Student: The target is a carbohydrate binding protein from Coprobacter.

Target sequence: MKKMLFCLLSLCFGLTAFAQENLLENGGFEDGIPAVVTGQKNTQGKWLAYYQAQRGGIETSECEGFKGKGLKVTVNKCEKPVWDNYIYQNLSLEPGQYEITFYAKASKNAAERTSLRVMIKPSTAPYLGDFKSPWSPKKKVTTEWQQFTQKFTITDDQEGVDNARFLITLEEPDIDFFIDEVTLTKIK

Starting minibinder: MPKLSKREQKRRLKLRLYARIERVAKPYNLDEAFYISHIAGMDDIKDLKEFERDLIELVEREEGR

Predicted structure:
């Protein structure tokens, strides 16, 4: 009886160790902030911050987060088209259903819901296929921490799944974004 | 002309945007394949129209020289 009870406790511990975990590394930014790059890198499992210098410009720094440390992204320049400023992490994904959750605020109320977007896309040429999800958040980023959640589906016929890129695009100039607790989980 | 469904409006906008990207990507230093991938995944007509306006304004800025 006691041996069976210990086996059950060990099995329960093992089941919690197999609970759905965050597929992103360092989603809480406790292990450092993204290095800023002006050429995209396909390193997996590491946060990077990208801008295209003709139209974009961002800096990263550590901040007080929603929990513990967080990421501050200062947007110095954001000219149109706006997809030239983002933070990202490359990872491999399988077909399935996914949920993205993060906390964010800004130094001022963002002008649009689209001042911050979440995307997942192939990271290498050809950049074919997309992940079926709404990219625009349902609400604006404000000066108060808010939770943002989005779902998406990768279907069996999509290419580039093994080399996906998770991005948060920063699409408004002269604003600081504060981001913390970025999670990506497979839910089916 | 009859009023188009949202699905048909999106399809026409995306096709129009693909054609525009193919014309403007190289002269204006845009990564063609990267932008086509973004457009393919967009699901909001307002966002598609906003991006179309942004591309038109880019060309006007550069051609106004």
């Amino acid at each position: 009886m006691k041996k069976m009870l210990f086996c059950l406790l060990s099995l329960c511990f093992g089941l919690t160790a197999f609970a759905q975990e965050n597929l992103l590394e360092n989603g809480g930014f406790e292990d450092g902030i993204p290095a800023v790059v002006t050429g995209q890198k396909n390193t997996q499992g590491k946060w990077l911050a990208y801008y295209q210098a003709q139209r974009g410009g961002i800096e990263t720094s550590e901040c007080e987060g929603f929990k513990g440390k967080g990421l501050k992204v200062t947007v110095n320049k954001c000219e149109k088209p706006v997809w030239d400023n983002y933070i990202y992490q490359n990872l491999s994904l399988e077909p399935g259903q996914y949920e993205i959750t993060f906390y964010a605020k800004a130094s001022k109320n963002a002008a649009e819901r689209t001042s911050l977007r979440v995307m997942i896309k192939p990271s290498t040429a050809p950049y074919l296929g997309d992940f079926k999800s709404p990219w625009s958040p349902k609400k604006k980023v404000t000066t108060e921490w808010q939770q943002f959640t989005q779902k998406f589906t990768i279907t069996d016929d999509q290419e580039g799944v093994d080399n996906a890129r998770f991005l948060i695009t920063l699409e408004e100039p002269d604003i600081d974004f504060f981001i913390d607790e970025v999670t990506l989980t497979k839910i089916k | 002309m009859p009023k188009l469904s949202k699905r048909e409006q999106k399809r026409r906008l995306k096709l129009r945007l693909y054609a525009r990207i193919e014309r403007v990507a190289k002269p204006y230093n845009l990564d063609e394949a990267f932008y086509i991938s973004h457009i393919a995944g967009m699901d909001d007509i307002k966002d598609l129209k906003e991006f179309e306006r942004d591309l038109i304004e880019l060309v006007e800025r550069e051609e106004g020289r």

Tutor: All structures and outcomes here are computer predictions, with nothing measured in a lab.

Student: What does S37->M do in the binder's second helix?

Tutor: Predicted binding stays about the same. Serine rests against target Y127 and hydrogen bonds to its backbone, whereas methionine lies against target K121 and Y127. The added packing may offset the lost hydrogen bonding. The starting design remains the template, the best design so far, on which each candidate is built.

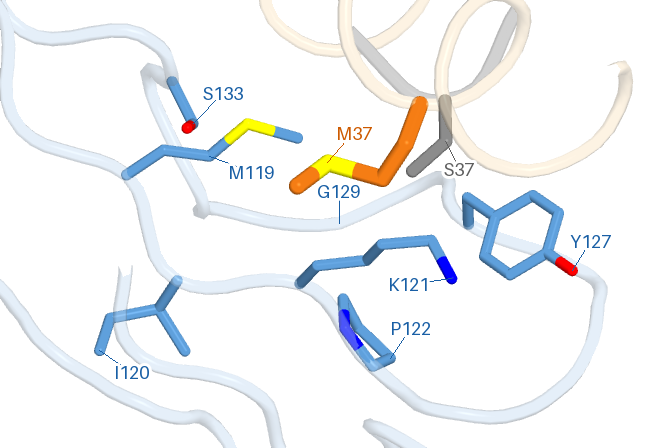
S37->M near target K121 and Y127, with the old side chain gray, the new one orange and target residues blue. In every panel, a dashed line is a polar contact in that particular model; the discussion ignores those that don't recur across predictions.

Student: And F51->A, in the third helix?

Tutor: The predicted effect is positive. Phenylalanine touches target P81 and W83, and alanine reaches only W83. However, binder L55 now meets P81, binder H38 hydrogen bonds to W83, and binder Y35 packs against target D84. Removing the ring may let its neighbors settle closer. A51 joins the template.

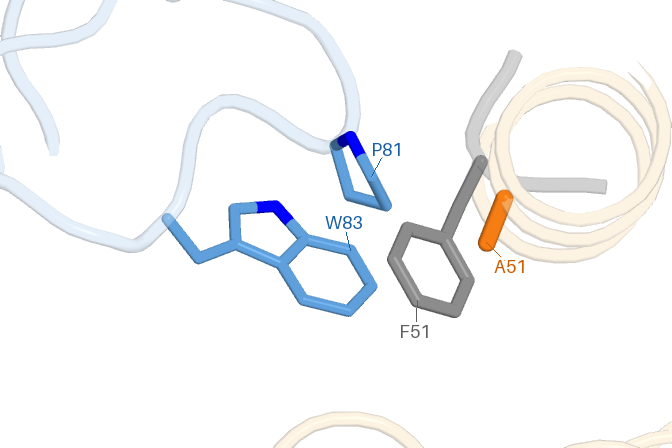
F51->A beside target P81 and W83.

Student: How does D54->T fare, one turn along that helix?

Tutor: It is predicted to weaken binding. Threonine sits against target K80 and P81 as aspartate does, but binder L55 and L58 both lose contact with P81. Threonine branches close to the backbone, which may disturb how this helix fits.

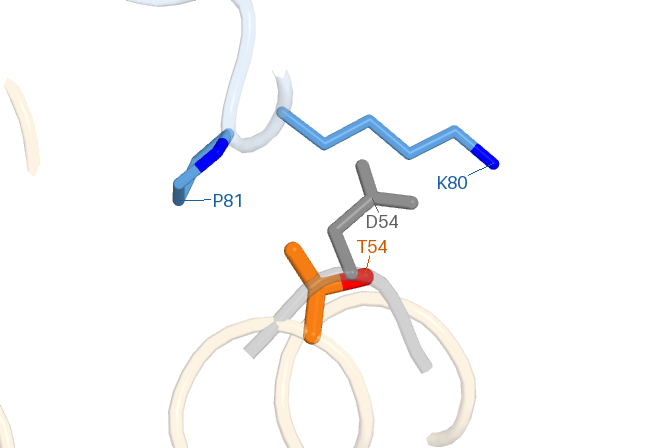
D54->T next to target K80 and P81.

Student: What about S37->Y together with D54->W?

Tutor: That candidate is a far poorer predicted binder. In the template, S37 only grazes the target around K121 and Y127, while D54 lies against target K80 and P81. With both aromatics present, the binder cannot be placed reliably. Crowding is plausible, but either change could be responsible.

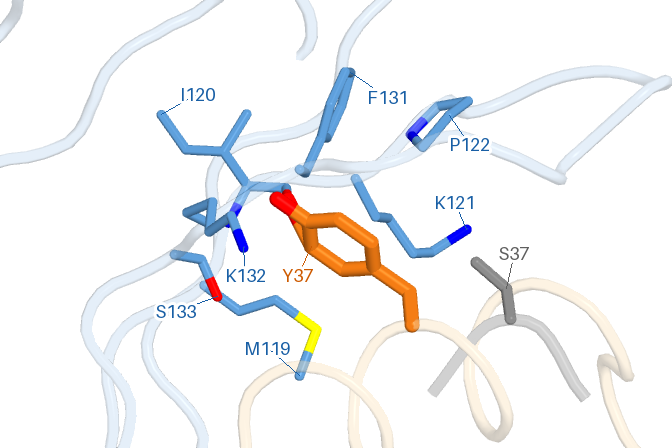
S37->Y near target M119, K121 and F131.

Student: Suppose the third helix takes D47->N and D54->G.

Tutor: The pair is predicted to destabilize the complex. Binder position 47 has no consistent target contact before or after. At 54, glycine gives up most of the packing against target K80 and P81, and it also tends to loosen helices. That makes it the likelier cause, though the changes are not separated.

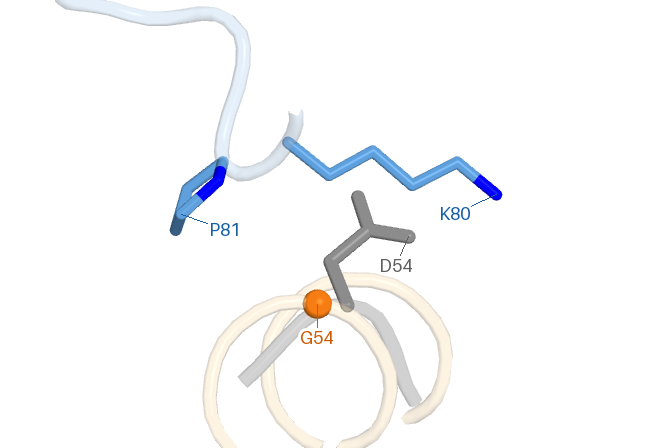
D54->G beside target K80 and P81.

Student: What happens with L55->K, in the same helix?

Tutor: The predicted effect is strongly negative. Leucine covers the nonpolar ring of target P81, and with lysine no dependable arrangement of the complex emerges. A charge probably suits this greasy contact badly, since burying it means stripping away its water.

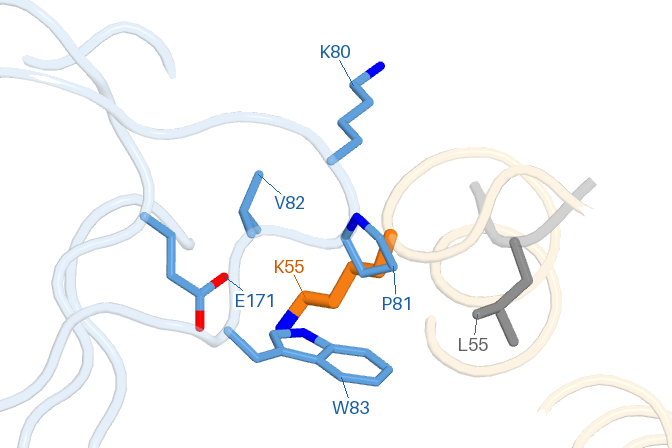
L55->K near target P81, V82 and W83, with the variant laid onto the earlier design's pose.

Student: Back in the second helix, what do F34->W and H38->N do?

Tutor: Together they are predicted to strengthen binding. Tryptophan keeps phenylalanine's contacts with target Y86, K121 and L167, and trades W83 for Y127. Asparagine stays against target W83 and M119, but hydrogen bonds to K121 where histidine bonds to W83. In the following loop, binder M42 gains a backbone hydrogen bond with target S133, and binder D43 a salt bridge with target K132. A broader ring and a compact amide may fit well together, though neither earns the credit alone. Both enter the template.

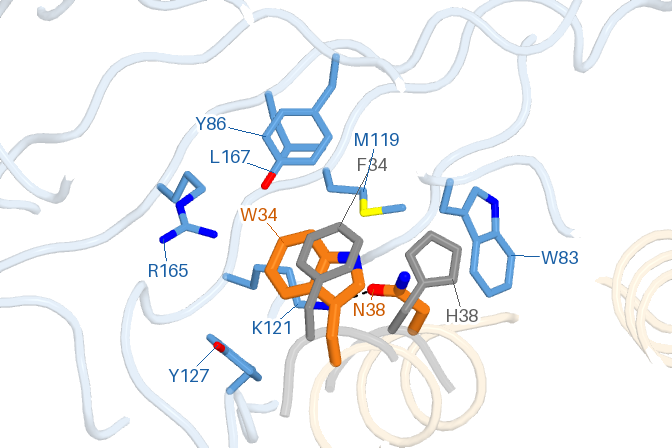
F34->W and H38->N among target W83, Y86, M119, K121 and Y127.

Student: How about I39->Y in the second helix with R61->H in the third?

Tutor: They are predicted to weaken binding greatly. Tyrosine still touches target W83, as isoleucine does. Arginine's salt bridge to target E79 and hydrogen bond to the K80 backbone give way to a histidine bond with the E79 backbone. The whole binder also shifts, and its N29 loses hold of target Q54. Extra bulk at 39 or lost charge and reach at 61 could be behind this.

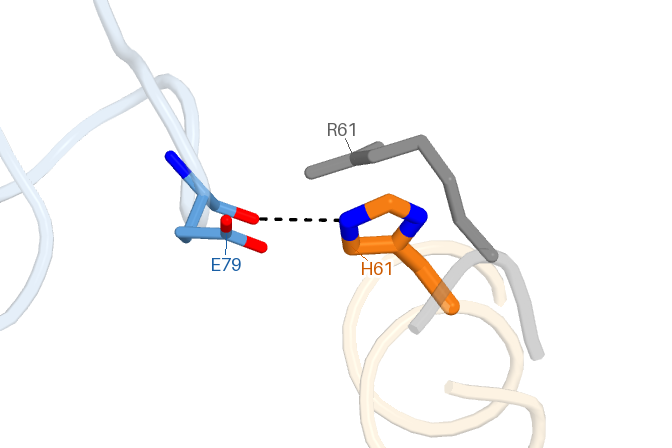
R61->H near target E79, with the old binder laid onto the new pose.

Student: What if N29->D, in the loop before the second helix, accompanies N38->D?

Tutor: This is a much poorer predicted binder. Binder N29 hydrogen bonds to target Q54 and, through the backbone, R55, whereas D29 hardly reaches either. Binder D38 forms a salt bridge with target K121 but leaves W83 and M119. The new charge pair apparently cannot repay those losses.

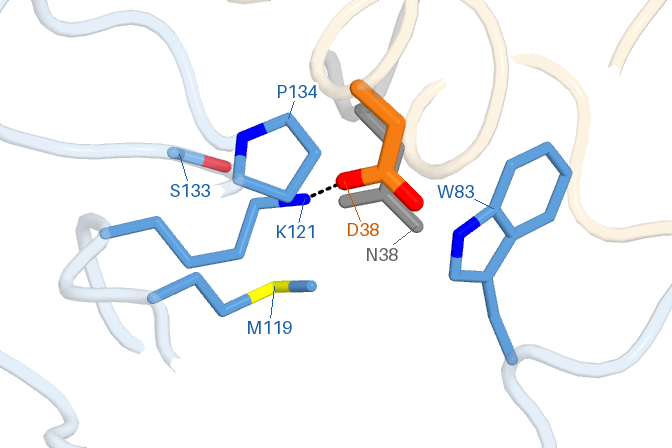
N38->D among target W83, M119 and K121.

Student: And S37->E combined with R61->Q?

Tutor: Here the predicted effect is negative. Like serine, glutamate touches target Y127 and hydrogen bonds with K121, now through the backbone, and it adds contact with L128. Glutamine only brushes target K80, losing arginine's bond there and its salt bridge to E79. Binder W34 also parts from target Y86. Those losses may outweigh the gains.

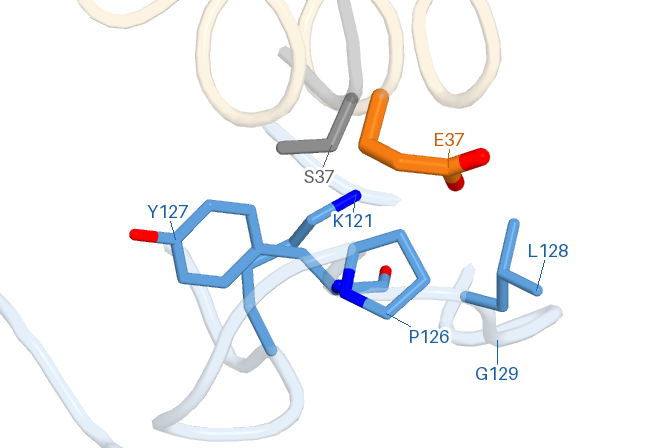
S37->E beside target K121, Y127 and L128.

Student: What comes of N38->D with E50->M, in the third helix?

Tutor: The combination is predicted to destabilize the complex. This time binder D38 stays against target W83 and M119 while pairing with K121. Methionine, being uncharged, loses glutamate's salt bridge to target R117 and only skims E112 and T114. That loss is a plausible cost, but D38 may contribute too.

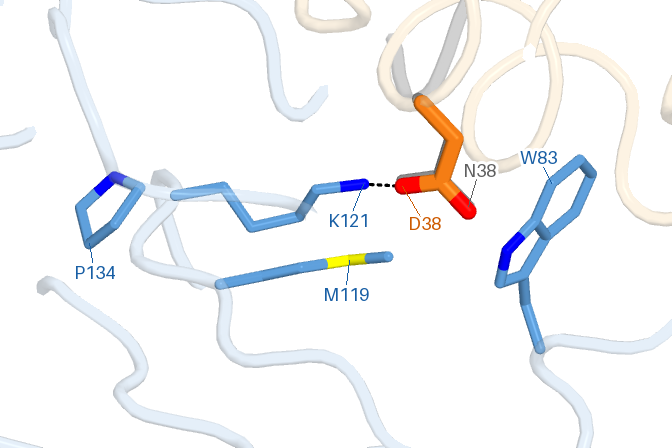
N38->D with target W83, M119, K121 and P134.

Student: What does G41->A do at the end of the second helix?

Tutor: It makes a poorer predicted binder. Glycine lightly touches target S133 and P134, while alanine meets W135. The neighboring binder loop loses the M42 backbone bond to target S133 and the D43 salt bridge to target K132. Even a methyl group may be enough to nudge these loops apart.

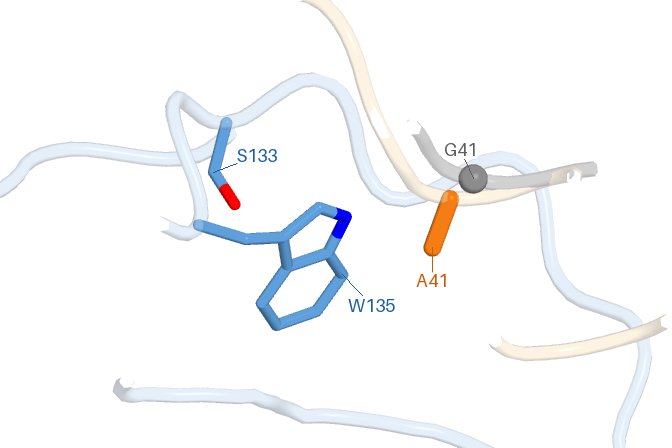
G41->A near target S133 and W135.

Student: How do the loop change Y28->W and the helix change S37->W fare together?

Tutor: They are predicted to destabilize the complex severely. The template has a backbone hydrogen bond from Y28 to target R55 and a hydrogen bond from S37 to target K121. This candidate has no trustworthy placement to compare. Both candidates with an aromatic at 37 behave this way, suggesting limited room, although each carries another change.

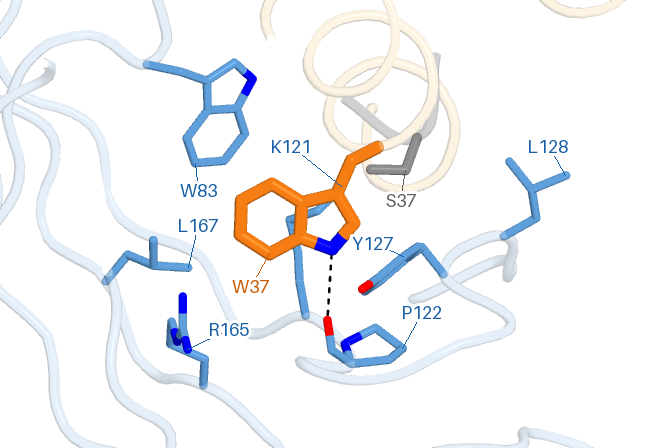
S37->W near target K121, P122 and Y127.

Student: What about I39->F plus E50->Y?

Tutor: The predicted effect is again strongly negative. Binder I39 leans on target W83, and binder E50 pairs with target R117. After the changes, the binder's position is too uncertain to read contacts from. Tyrosine cannot supply that salt bridge, and phenylalanine may crowd W83, but their shares are unknown.

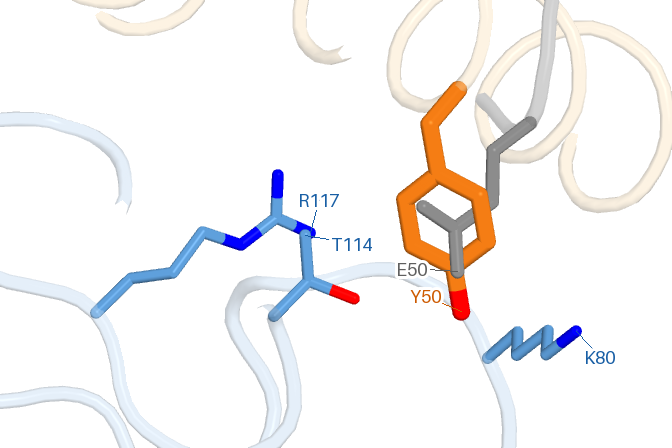
E50->Y near target K80, T114 and R117.

Student: And R61->W by itself?

Tutor: That change is predicted to weaken binding. Arginine engages the charge of target E79 and the backbone of K80, while tryptophan finds no lasting partner. This isolates position 61, and suggests that a long, positive hydrogen bond donor serves it better than bulk does.

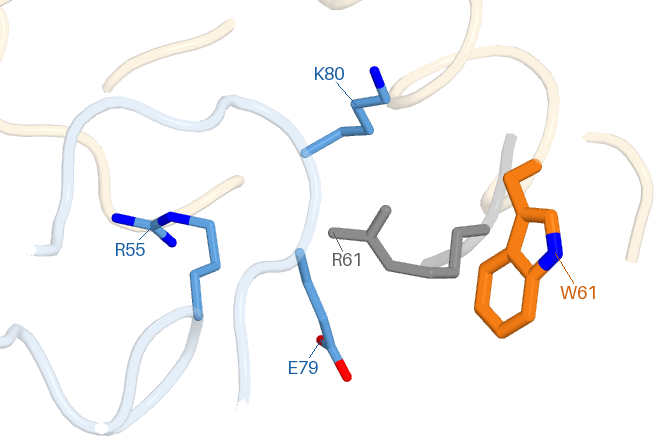
R61->W with target R55, E79 and K80.

Student: What follows from I39->N with the loop change D43->S?

Tutor: The result is a far poorer predicted binder, with no reliable placement on the target. The changes remove isoleucine's nonpolar surface against target W83 and aspartate's charge opposite target K132. Either could matter. Every candidate that replaces I39 fares much worse, though none replaces it alone.

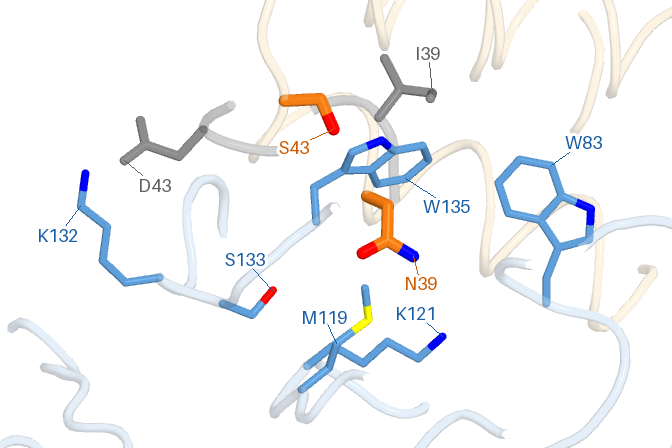
I39->N and D43->S near target W83, M119 and K132.

Student: How do Y28->F and D54->N compare with the template?

Tutor: They are predicted to stabilize the complex, and both are carried forward. Phenylalanine keeps the backbone hydrogen bond to target R55, and asparagine keeps the packing against target K80 and P81. Elsewhere, binder W34 gains target M119, while the binder's M42 backbone bond and D43 salt bridge disappear. Both changes roughly preserve shape, and the contacts do not clearly explain the gain.

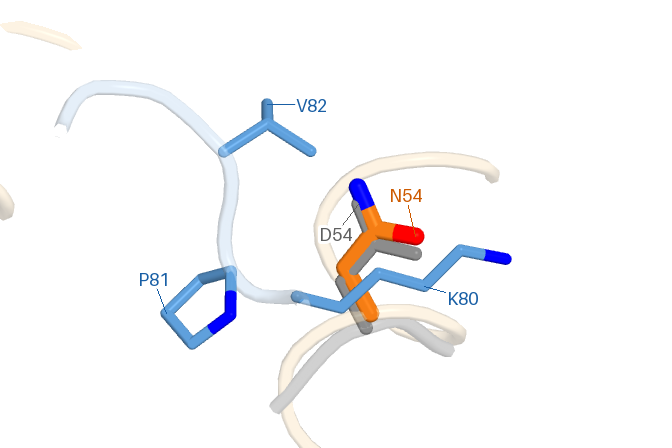
D54->N beside target K80, P81 and V82.

Student: On this template, what does N38->D do alone?

Tutor: It is predicted to weaken binding sharply. Asparagine nestles against target W83, M119 and P134 and hydrogen bonds to K121. Aspartate keeps only W83, with no salt bridge. Binder W34 also loses target M119, and binder I39 loses W83. A charge is probably costly among these nonpolar groups, which would fit the earlier D38 candidates falling behind even when they pair with K121.

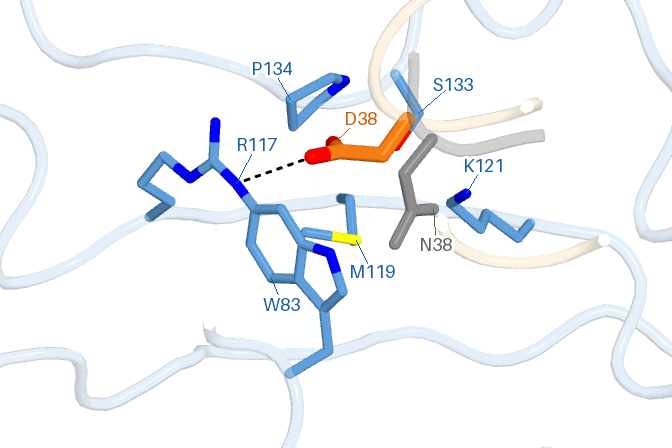
N38->D among target W83, M119, K121 and P134.

Student: Which design comes out best overall?

Tutor: The one carrying Y28->F, F34->W, H38->N, F51->A and D54->N. It is a far better predicted binder than the starting design, and its interface is modelled with confidence.

Final sequence: MPKLSKREQKRRLKLRLYARIERVAKPFNLDEAWYISNIAGMDDIKDLKEAERNLIELVEREEGR

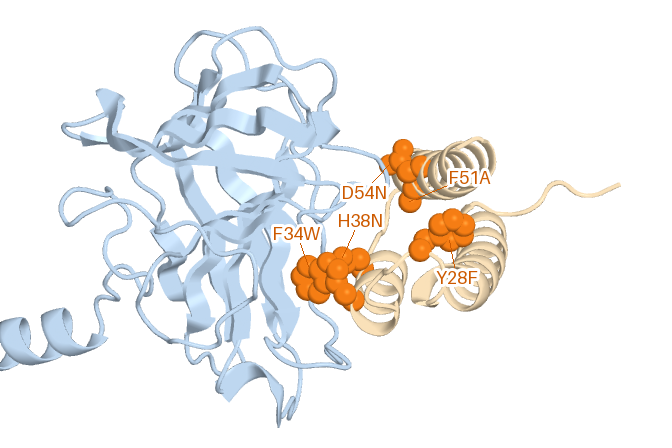
The final complex, with the target pale blue, the binder pale orange and the side chains that differ from the start as orange spheres.

Student: So what does this target want from a binder?

Tutor: The predictions favor a second helix that covers the target's W83, M119, K121 and Y127. That means a broad aromatic at binder position 34 paired with a neutral amide at 38, tyrosine at 35 bonding to target D84, and isoleucine at 39. Glycine suits 41, and 37 accepts serine or flexible methionine. Just before this helix, binder F28 and N29 hydrogen bond to the target's Q54 and R55 loop.

On the third helix, they favor a small residue at 51, leucines at 55 and 58 against target P81, and asparagine at 54, whose benefit is seen only alongside F28. Complementary charges surround this patch, with binder D47 facing target R113, E50 facing R117, E57 facing K80 and R61 facing E79.

Single changes argue against aspartate at 38, alanine at 41, threonine at 54, lysine at 55 and tryptophan at 61. Paired changes warn, less conclusively, against aromatics at 37 and against replacing N29, I39 or E50. Overall, the predictions favor snug, uncharged side chains against target P81 and W83, with salt bridges around the edge.